# An antibody Fv against a TIGR01244 family phosphatase

The starting design was an antibody Fv that sat across the C-terminal helix and neighbouring loops of a TIGR01244 family phosphatase from Oceanospirillales. All structures and effects described here were computed, and none was confirmed by experiment.

Target: MKYQALSPRYAVAPQIEPQDVTTIKSDGFSIVICNRPDGEVDGQPSADSIRAACEEAGLTFEFCPMTGPNADPADVARLRELLQGESKIFAYCRTGNRSSVFYQLAQE

Starting design: VH: QVQLVQSGSELKKPGASVKVSCKASGYTFTSGQMHWVRQAPGQGLEWMGWINTRTGEPTYADDFKGRFVFSLDTSVSTAYLQISSLKAEDTAVYYCARISNRVLTFAYWGQGTLVTVSS VL: DIVMTQSPLSLPVTPGEPASISCKSSQSDSGDFLGVSLLAWYLQKPGQSPQLLIYWASNRFSGVPDRFSGSGSGTDFTLKISRVEAEDVGVYYCKQGVLQTAFGQGTKLEIK

Folding the sequences together gives this model.
Amino acid sequence: MKYQALSPRYAVAPQIEPQDVTTIKSDGFSIVICNRPDGEVDGQPSADSIRAACEEAGLTFEFCPMTGPNADPADVARLRELLQGESKIFAYCRTGNRSSVFYQLAQE
Amino acid sequence: QVQLVQSGSELKKPGASVKVSCKASGYTFTSGQMHWVRQAPGQGLEWMGWINTRTGEPTYADDFKGRFVFSLDTSVSTAYLQISSLKAEDTAVYYCARISNRVLTFAYWGQGTLVTVSS
Amino acid sequence: DIVMTQSPLSLPVTPGEPASISCKSSQSDSGDFLGVSLLAWYLQKPGQSPQLLIYWASNRFSGVPDRFSGSGSGTDFTLKISRVEAEDVGVYYCKQGVLQTAFGQGTKLEIK
């Protein structure tokens, strides 16, 4: 599983599978964010399947779906709040691009 | 109102170091990011990477991993590009640039700093 | 990763005539943003820093004259100048991406 750190506490990745959550935990992440709406392609793991894996592993899961380069203002405010803390955040979507924009939107 | 003001031109010998500054005003400096872009004489723009101005963490484009170091002094709202072990091919204009969230691209540019490396 | 290819690289134009510049991306980003491409166009006038002209493929930035227009989607994009003026001389760059990004090689527009 490959991901890119945008800061010491925020990394972005393409779509993950439920079994990737144990690696994410072992790499020190405690929060997983999904920026991908369900049902974009056949065979896409549901956000709920990732949420269930996160809960089993003791990670916090946040569902912040984005369809364009915009995000729900409440989701952006939530990310700003999380970035004030010490937790490491792993954000994913189809390619990582929406998760990168999400991080950028939280910077202002 | 947003302004990025860079330090003046530099003339250096091979093997020396240079530190280019980019002072920001008209916005909250620690709100996100500062990008660096290189332009060699007669050549196009090359994206070098960016630094997170809140955390100080840099990200470098593949061709700029090594002798190029991004840093900050948040007390004076300034980003820095340091180039060590200067080579003749480092001769270029170096720009700082900032993303605007309204457009999600570089809306603001510094005036550029010419670094000349000559023996 | 992303490679942006512009054509032509040199564009001599008679004042008052139209100009067209092509930009092709090695990767579409429109599948990530509901058909929107984060494709920008910049003009670098002689002796100046680059300035933003077009964002999201087709939106003019504040203060940009309406003779400039952008179009395209997927991997193929076009910048058009309906009637070239002397002040339009410079190098035009396309760019795709936000925190991971790449510029095209540039198109030098000259008055012939």

Binder residues carry H: or L: for the heavy or light chain, and target residues have no prefix. Numbering is sequential along each chain.

CDR-L1 held one side of the site. L:D32 formed a salt bridge with R94 and hydrogen bonds to T95 and N97, while L:F33 lay between the G68–P69 loop and the helix. Further along that helix, H:L104 met V101, and H:I99, H:N101 and L:V98 gathered around Q104. CDR-H2 reached Y103 and P8. Each mutant was built on the incumbent, the best design up to that point, and compared with it.

## The target's termini and the R94 loop

The first mutant, combining H:S31R, L:G31E and L:Q100F, was predicted to bind better. Where serine had only brushed the C-terminus, arginine lay against E108 and hydrogen-bonded to its backbone. The phenylalanine kept the contact with Q4 and added the hydrophobic L6, while the glutamate merely grazed R94. Extra reach at both termini may explain the gain, though no swap was tested alone. All three were carried forward.

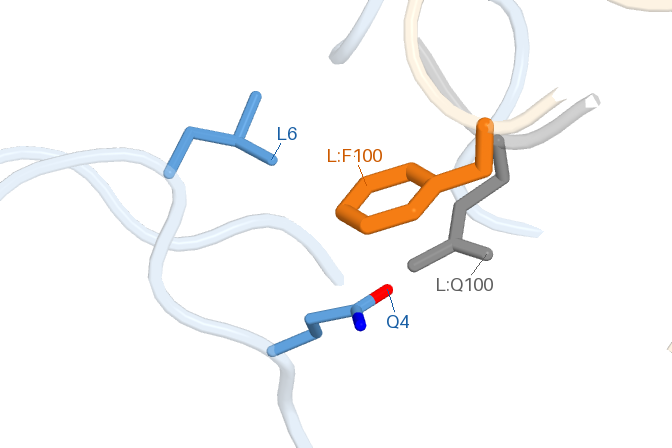
L:Q100F beside Q4 and L6, with the old side chain in gray, the new one in orange and target residues in blue. Each close-up shows one of several predicted models, with close polar atoms joined by dashes; the text follows the consensus of the predictions, so the two can differ.

Pairing L:D32S with L:V36A was predicted to destabilize the complex severely. Serine retained none of the aspartate's bonds to R94, T95, N97 and R98, alanine lost a faint touch on P69, and the Fv shifted on the target. The missing charged network seemed the likelier cause.

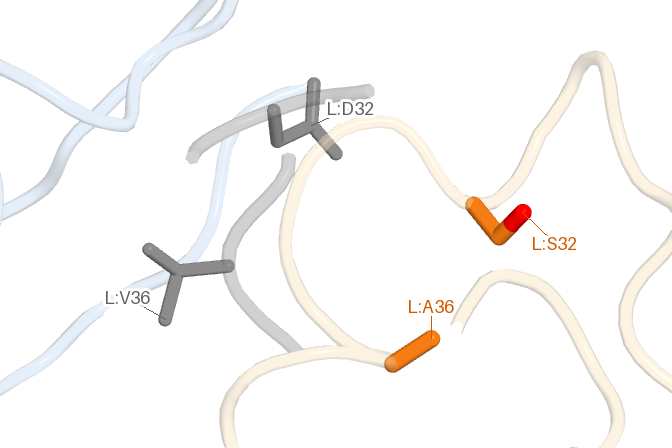
L:D32S and L:V36A, with the old binder laid onto the new pose.

H:R31Y, H:I99T and L:E31G together gave a poorer predicted binder. Tyrosine still rested on E108 but lacked the arginine's hydrogen bond to its backbone. Threonine stayed against Q104, and glycine skimmed R94 much as glutamate had. The lost bond may have mattered, although H:N101 gained one to E108.

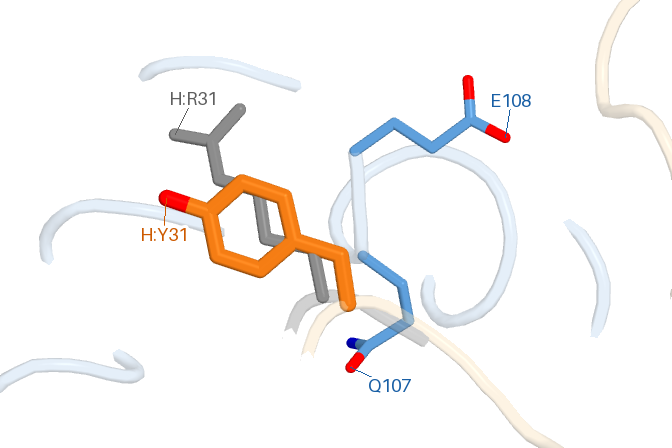
H:R31Y with Q107 and E108.

With H:L104I and L:D32W, the Fv was predicted to bind far worse. It could not be placed reliably, so there were no new contacts to interpret. The leucine had touched V101, and the aspartate had occupied a polar site by R94 that would plausibly suit a bulky, neutral indole poorly.

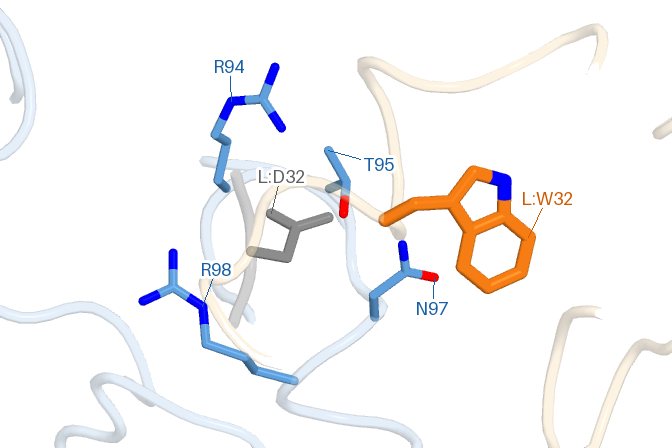
L:D32W laid onto the incumbent's pose, with R94, T95, N97 and R98.

## Around Y103 and P69

The swaps L:L38Y and L:L99W made a much poorer predicted binder. Tyrosine extended from P69 to N97 and V101, and tryptophan spread from Y103 to L6, S100 and Q104. Meanwhile L:D32 lost its hold on N97, and H:R31 no longer lay against E108. The larger rings may have gained surface at the expense of better interactions.

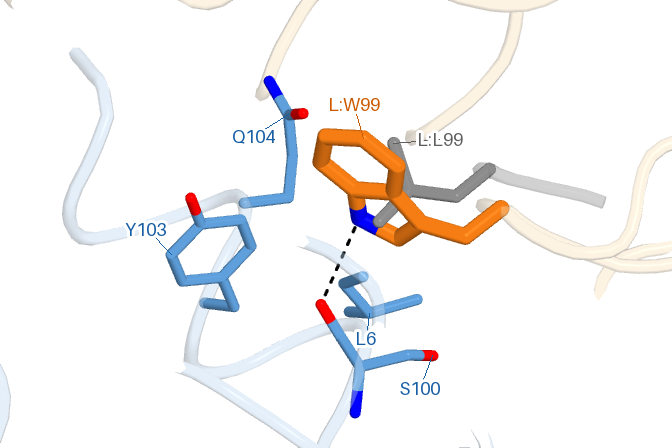
L:L99W among L6, S100, Y103 and Q104.

H:N52E with L:V36I was predicted to stabilize the complex. The longer glutamate preserved the hydrogen bond to Y103 and also packed against that residue, while isoleucine's extra methyl group turned a glancing contact with P69 into a steady one. Both appeared to close small gaps without disturbing their neighbours, and this mutant became the incumbent.

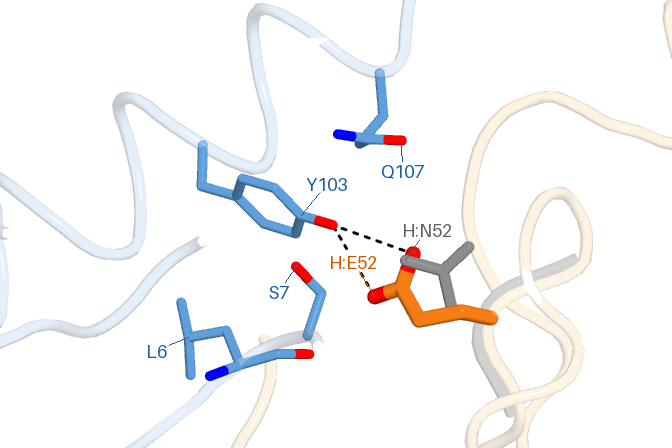
H:N52E with L6, S7, Y103 and Q107.

## CDR-L1 and the start of the helix

A mutant carrying H:L104I, L:E31T and L:F33L was predicted to bind worse. Isoleucine maintained the contact with V101, but threonine gave up the salt bridge that L:E31 by now made with R94. Leucine reached G68 and R98 while missing P69, N97 and V101, suggesting that it was too small to span the gap as the ring had. The backbone hydrogen bond between L:L34 and T67 also went.

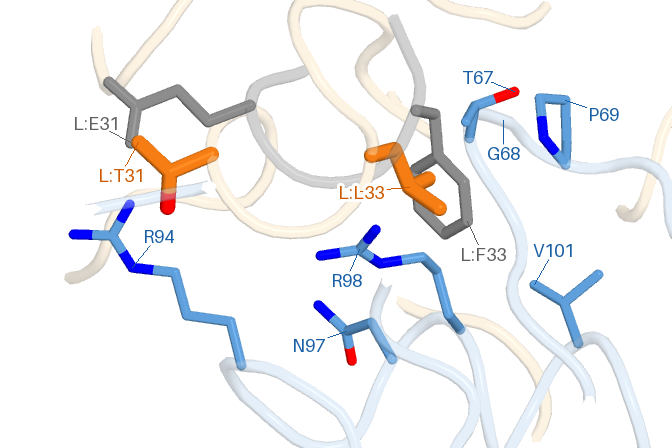
L:F33L and L:E31T with the T67–P69 loop, R94, N97, R98 and V101.

Combining H:R31A, L:F33D and L:V98N was predicted to destabilize the complex greatly. No dependable arrangement emerged, so any explanation rested on the old contacts. H:R31 had been only loosely engaged in this incumbent and L:V98 had leaned on Q104, whereas L:F33 had bridged loop and helix. Trading that ring for a short carboxylate was the main suspect.

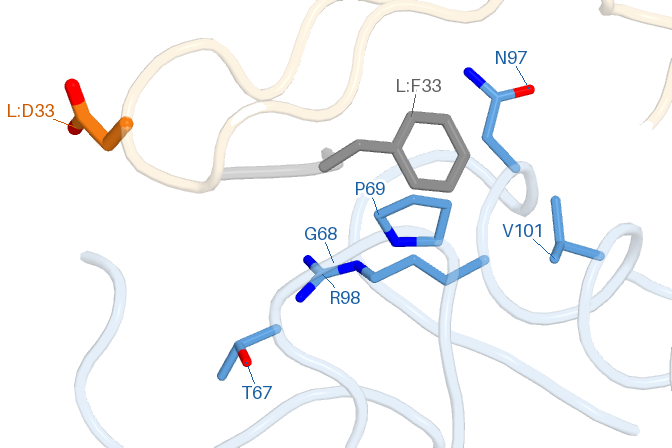
L:F33D laid onto the incumbent's pose, with the T67–P69 loop, N97, R98 and V101.

H:R31N plus L:D32Y yielded a far poorer predicted binder. Asparagine settled against E108, but tyrosine found no lasting contact where aspartate had paired with both R94 and R98. Neighbouring L:E31 picked up T95 and R98, apparently without making up for the loss. L:F33 also slipped off V101, and L:L34 lost its backbone bond to T67.

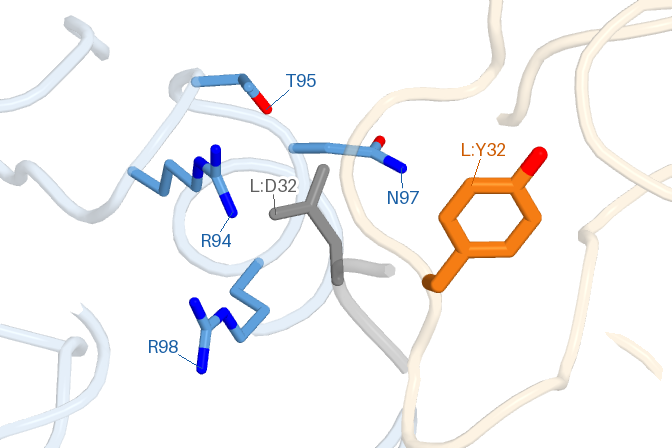
L:D32Y with R94, T95, N97 and R98.

## The N-terminal segment and the Q104 face

The Fv bearing H:E57L, L:L38A and L:F100G was predicted to bind worse. Leucine sat on P8 as glutamate had, but alanine no longer reached P69, and glycine left Q4 and L6 behind. H:L104 and L:I36 lost their packing too. The loss of nonpolar surface offered the simplest explanation.

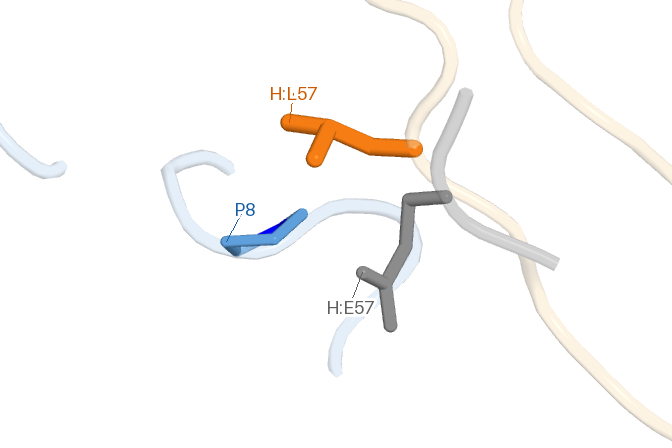
H:E57L beside P8.

A large destabilization was predicted for H:N101S, H:L104V and L:F100I together. Asparagine had hydrogen-bonded to the Q104 side chain and the backbone of Q104 and L105, whereas serine turned to E108. Valine scarcely reached V101, and isoleucine kept Q4 but lost L6. Each smaller side chain gave something up, and new packing by L:V98 and L:L99 evidently did not compensate.

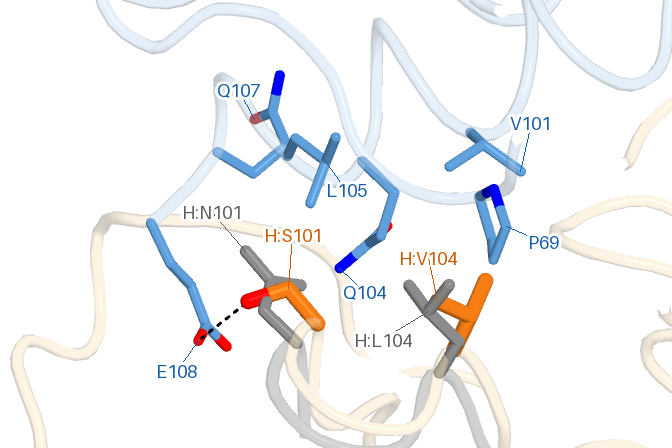
H:N101S and H:L104V with P69, V101, Q104, L105, Q107 and E108.

Introducing H:I99Y and L:V98F produced a much poorer predicted binder. Both original side chains had rested on Q104. The tyrosine hardly met it, while the phenylalanine spread over S100, V101 and Q104, and the L:L34 backbone bond to T67 disappeared. The space around Q104 may have been too tight to take rings without disturbing CDR-L1.

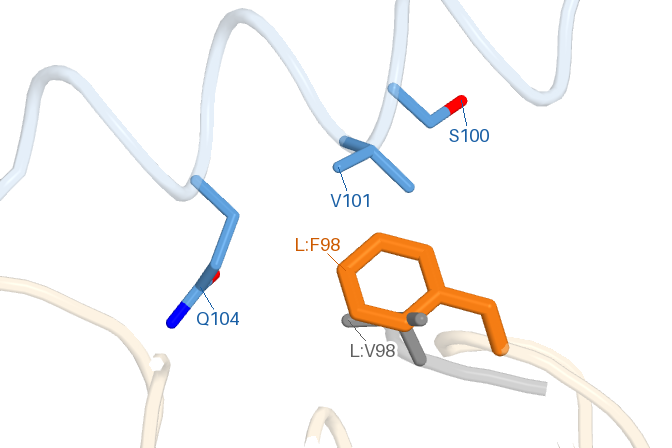
L:V98F with S100, V101 and Q104.

## The T67 loop and both ends of the helix

L:L34T with L:I36M was predicted to bind about as well as the incumbent, which stayed in place. Threonine still touched T67 but lost the backbone hydrogen bond and the G68 contact, and methionine took over on P69. This edge seemed tolerant, so losing the T67 bond was probably not enough to explain the earlier large setbacks.

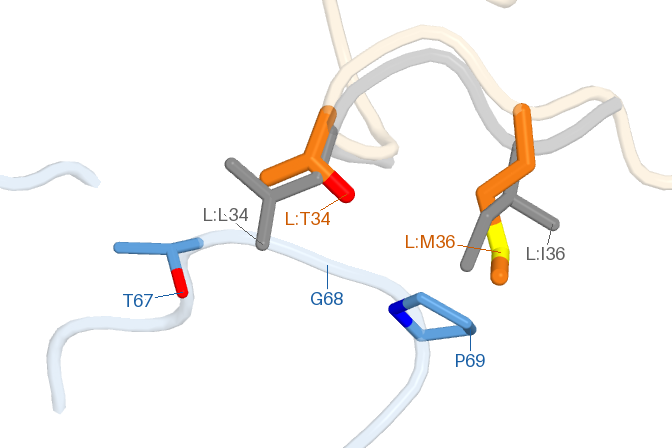
L:L34T and L:I36M with T67, G68 and P69.

The pair H:N101Y and L:F100T was predicted to destabilize the complex sharply. Tyrosine lay against L105 and E108 without any of the asparagine's hydrogen bonds, and threonine kept only a trace of contact with Q4. These positions had again changed together, so their contributions could not be separated.

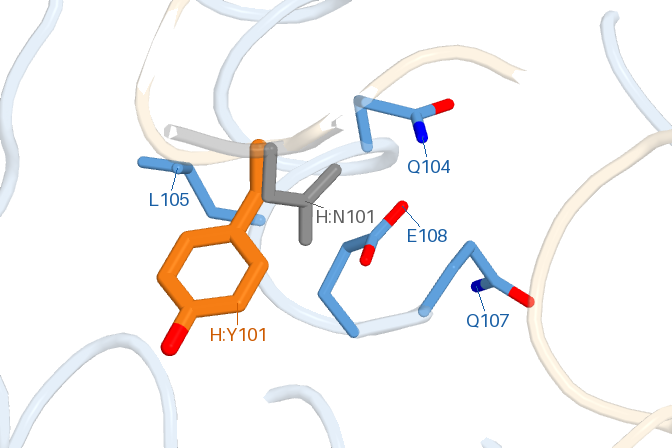
H:N101Y with Q104, L105, Q107 and E108.

Far worse binding was predicted for the mutant with H:R54Y, L:D32Q and L:L38F. Its position on the target was too uncertain to assign contacts. Removing the arginine might have eased repulsion from R9, but glutamine lacked the charge that had paired with R94 and R98, and phenylalanine added bulk where leucine had met P69.

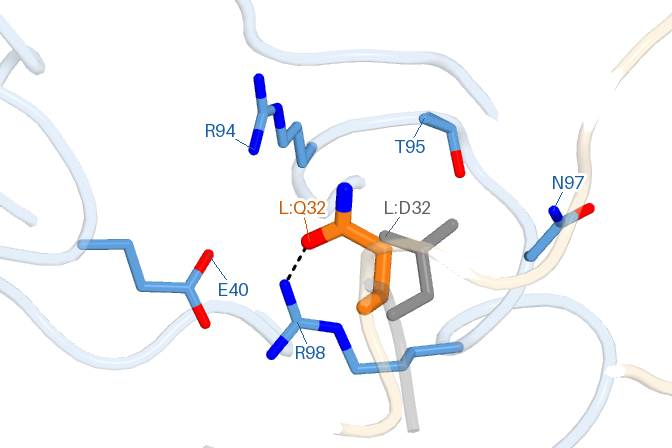
L:D32Q laid onto the incumbent's pose, with E40, R94, T95, N97 and R98.

H:E57D, H:S100A and L:L34S gave a better predicted binder. Serine traded the leucine's packing for a further hydrogen bond to the T67 backbone, keeping the existing one. Aspartate stayed on P8, and neither H:S100 nor its replacement made steady contact. H:G32 gained a backbone bond to Q107, while L:D32 lost its salt bridge to R98. The new hydrogen bonds were a plausible source of the gain, and all three swaps were kept.

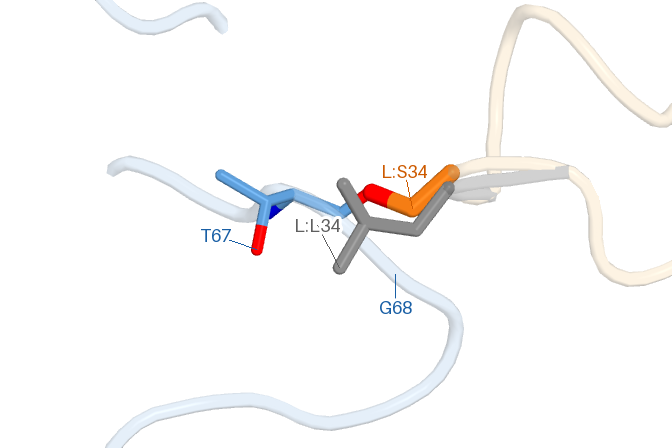
L:L34S beside T67 and G68.

## The whole interface

That last mutant was the best design overall, with a confidently modelled interface, and it was predicted to bind far better than the start. It carried H:S31R, H:N52E, H:E57D, H:S100A, L:G31E, L:L34S, L:V36I and L:Q100F.

Final design: VH: QVQLVQSGSELKKPGASVKVSCKASGYTFTRGQMHWVRQAPGQGLEWMGWIETRTGDPTYADDFKGRFVFSLDTSVSTAYLQISSLKAEDTAVYYCARIANRVLTFAYWGQGTLVTVSS VL: DIVMTQSPLSLPVTPGEPASISCKSSQSDSEDFSGISLLAWYLQKPGQSPQLLIYWASNRFSGVPDRFSGSGSGTDFTLKISRVEAEDVGVYYCKQGVLFTAFGQGTKLEIK

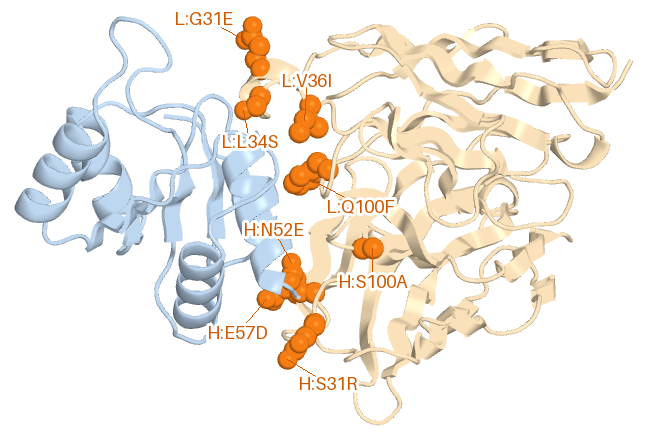
The final complex, with the target in pale blue, the binder in pale orange and side chains that differ from the start as orange spheres.

Because swaps always came in groups, the preferences at single positions remained inferences. The predictions most consistently favored a short acid at L:D32, facing R94, T95 and N97, since every mutant that replaced it fared far worse. They also favored an aromatic ring at L:F33 between loop and helix, an amide at H:N101 to hydrogen-bond with Q104, and a ring at L:F100 that reached both Q4 and L6.

Around that core, they favored medium-sized aliphatic side chains: H:I99 and L:V98 on Q104, H:L104 on V101, and L:I36 and L:L38 on P69. The rim suited polar groups within reach of a partner, with H:R31 at E108, H:E52 at Y103, L:E31 at R94 and L:S34 at T67. The predictions argued against neutralizing L:D32, shrinking the two phenylalanines, giving up the hydrogen bonds of H:N101, or crowding the helix with new aromatic rings, even where those rings touched more of the target.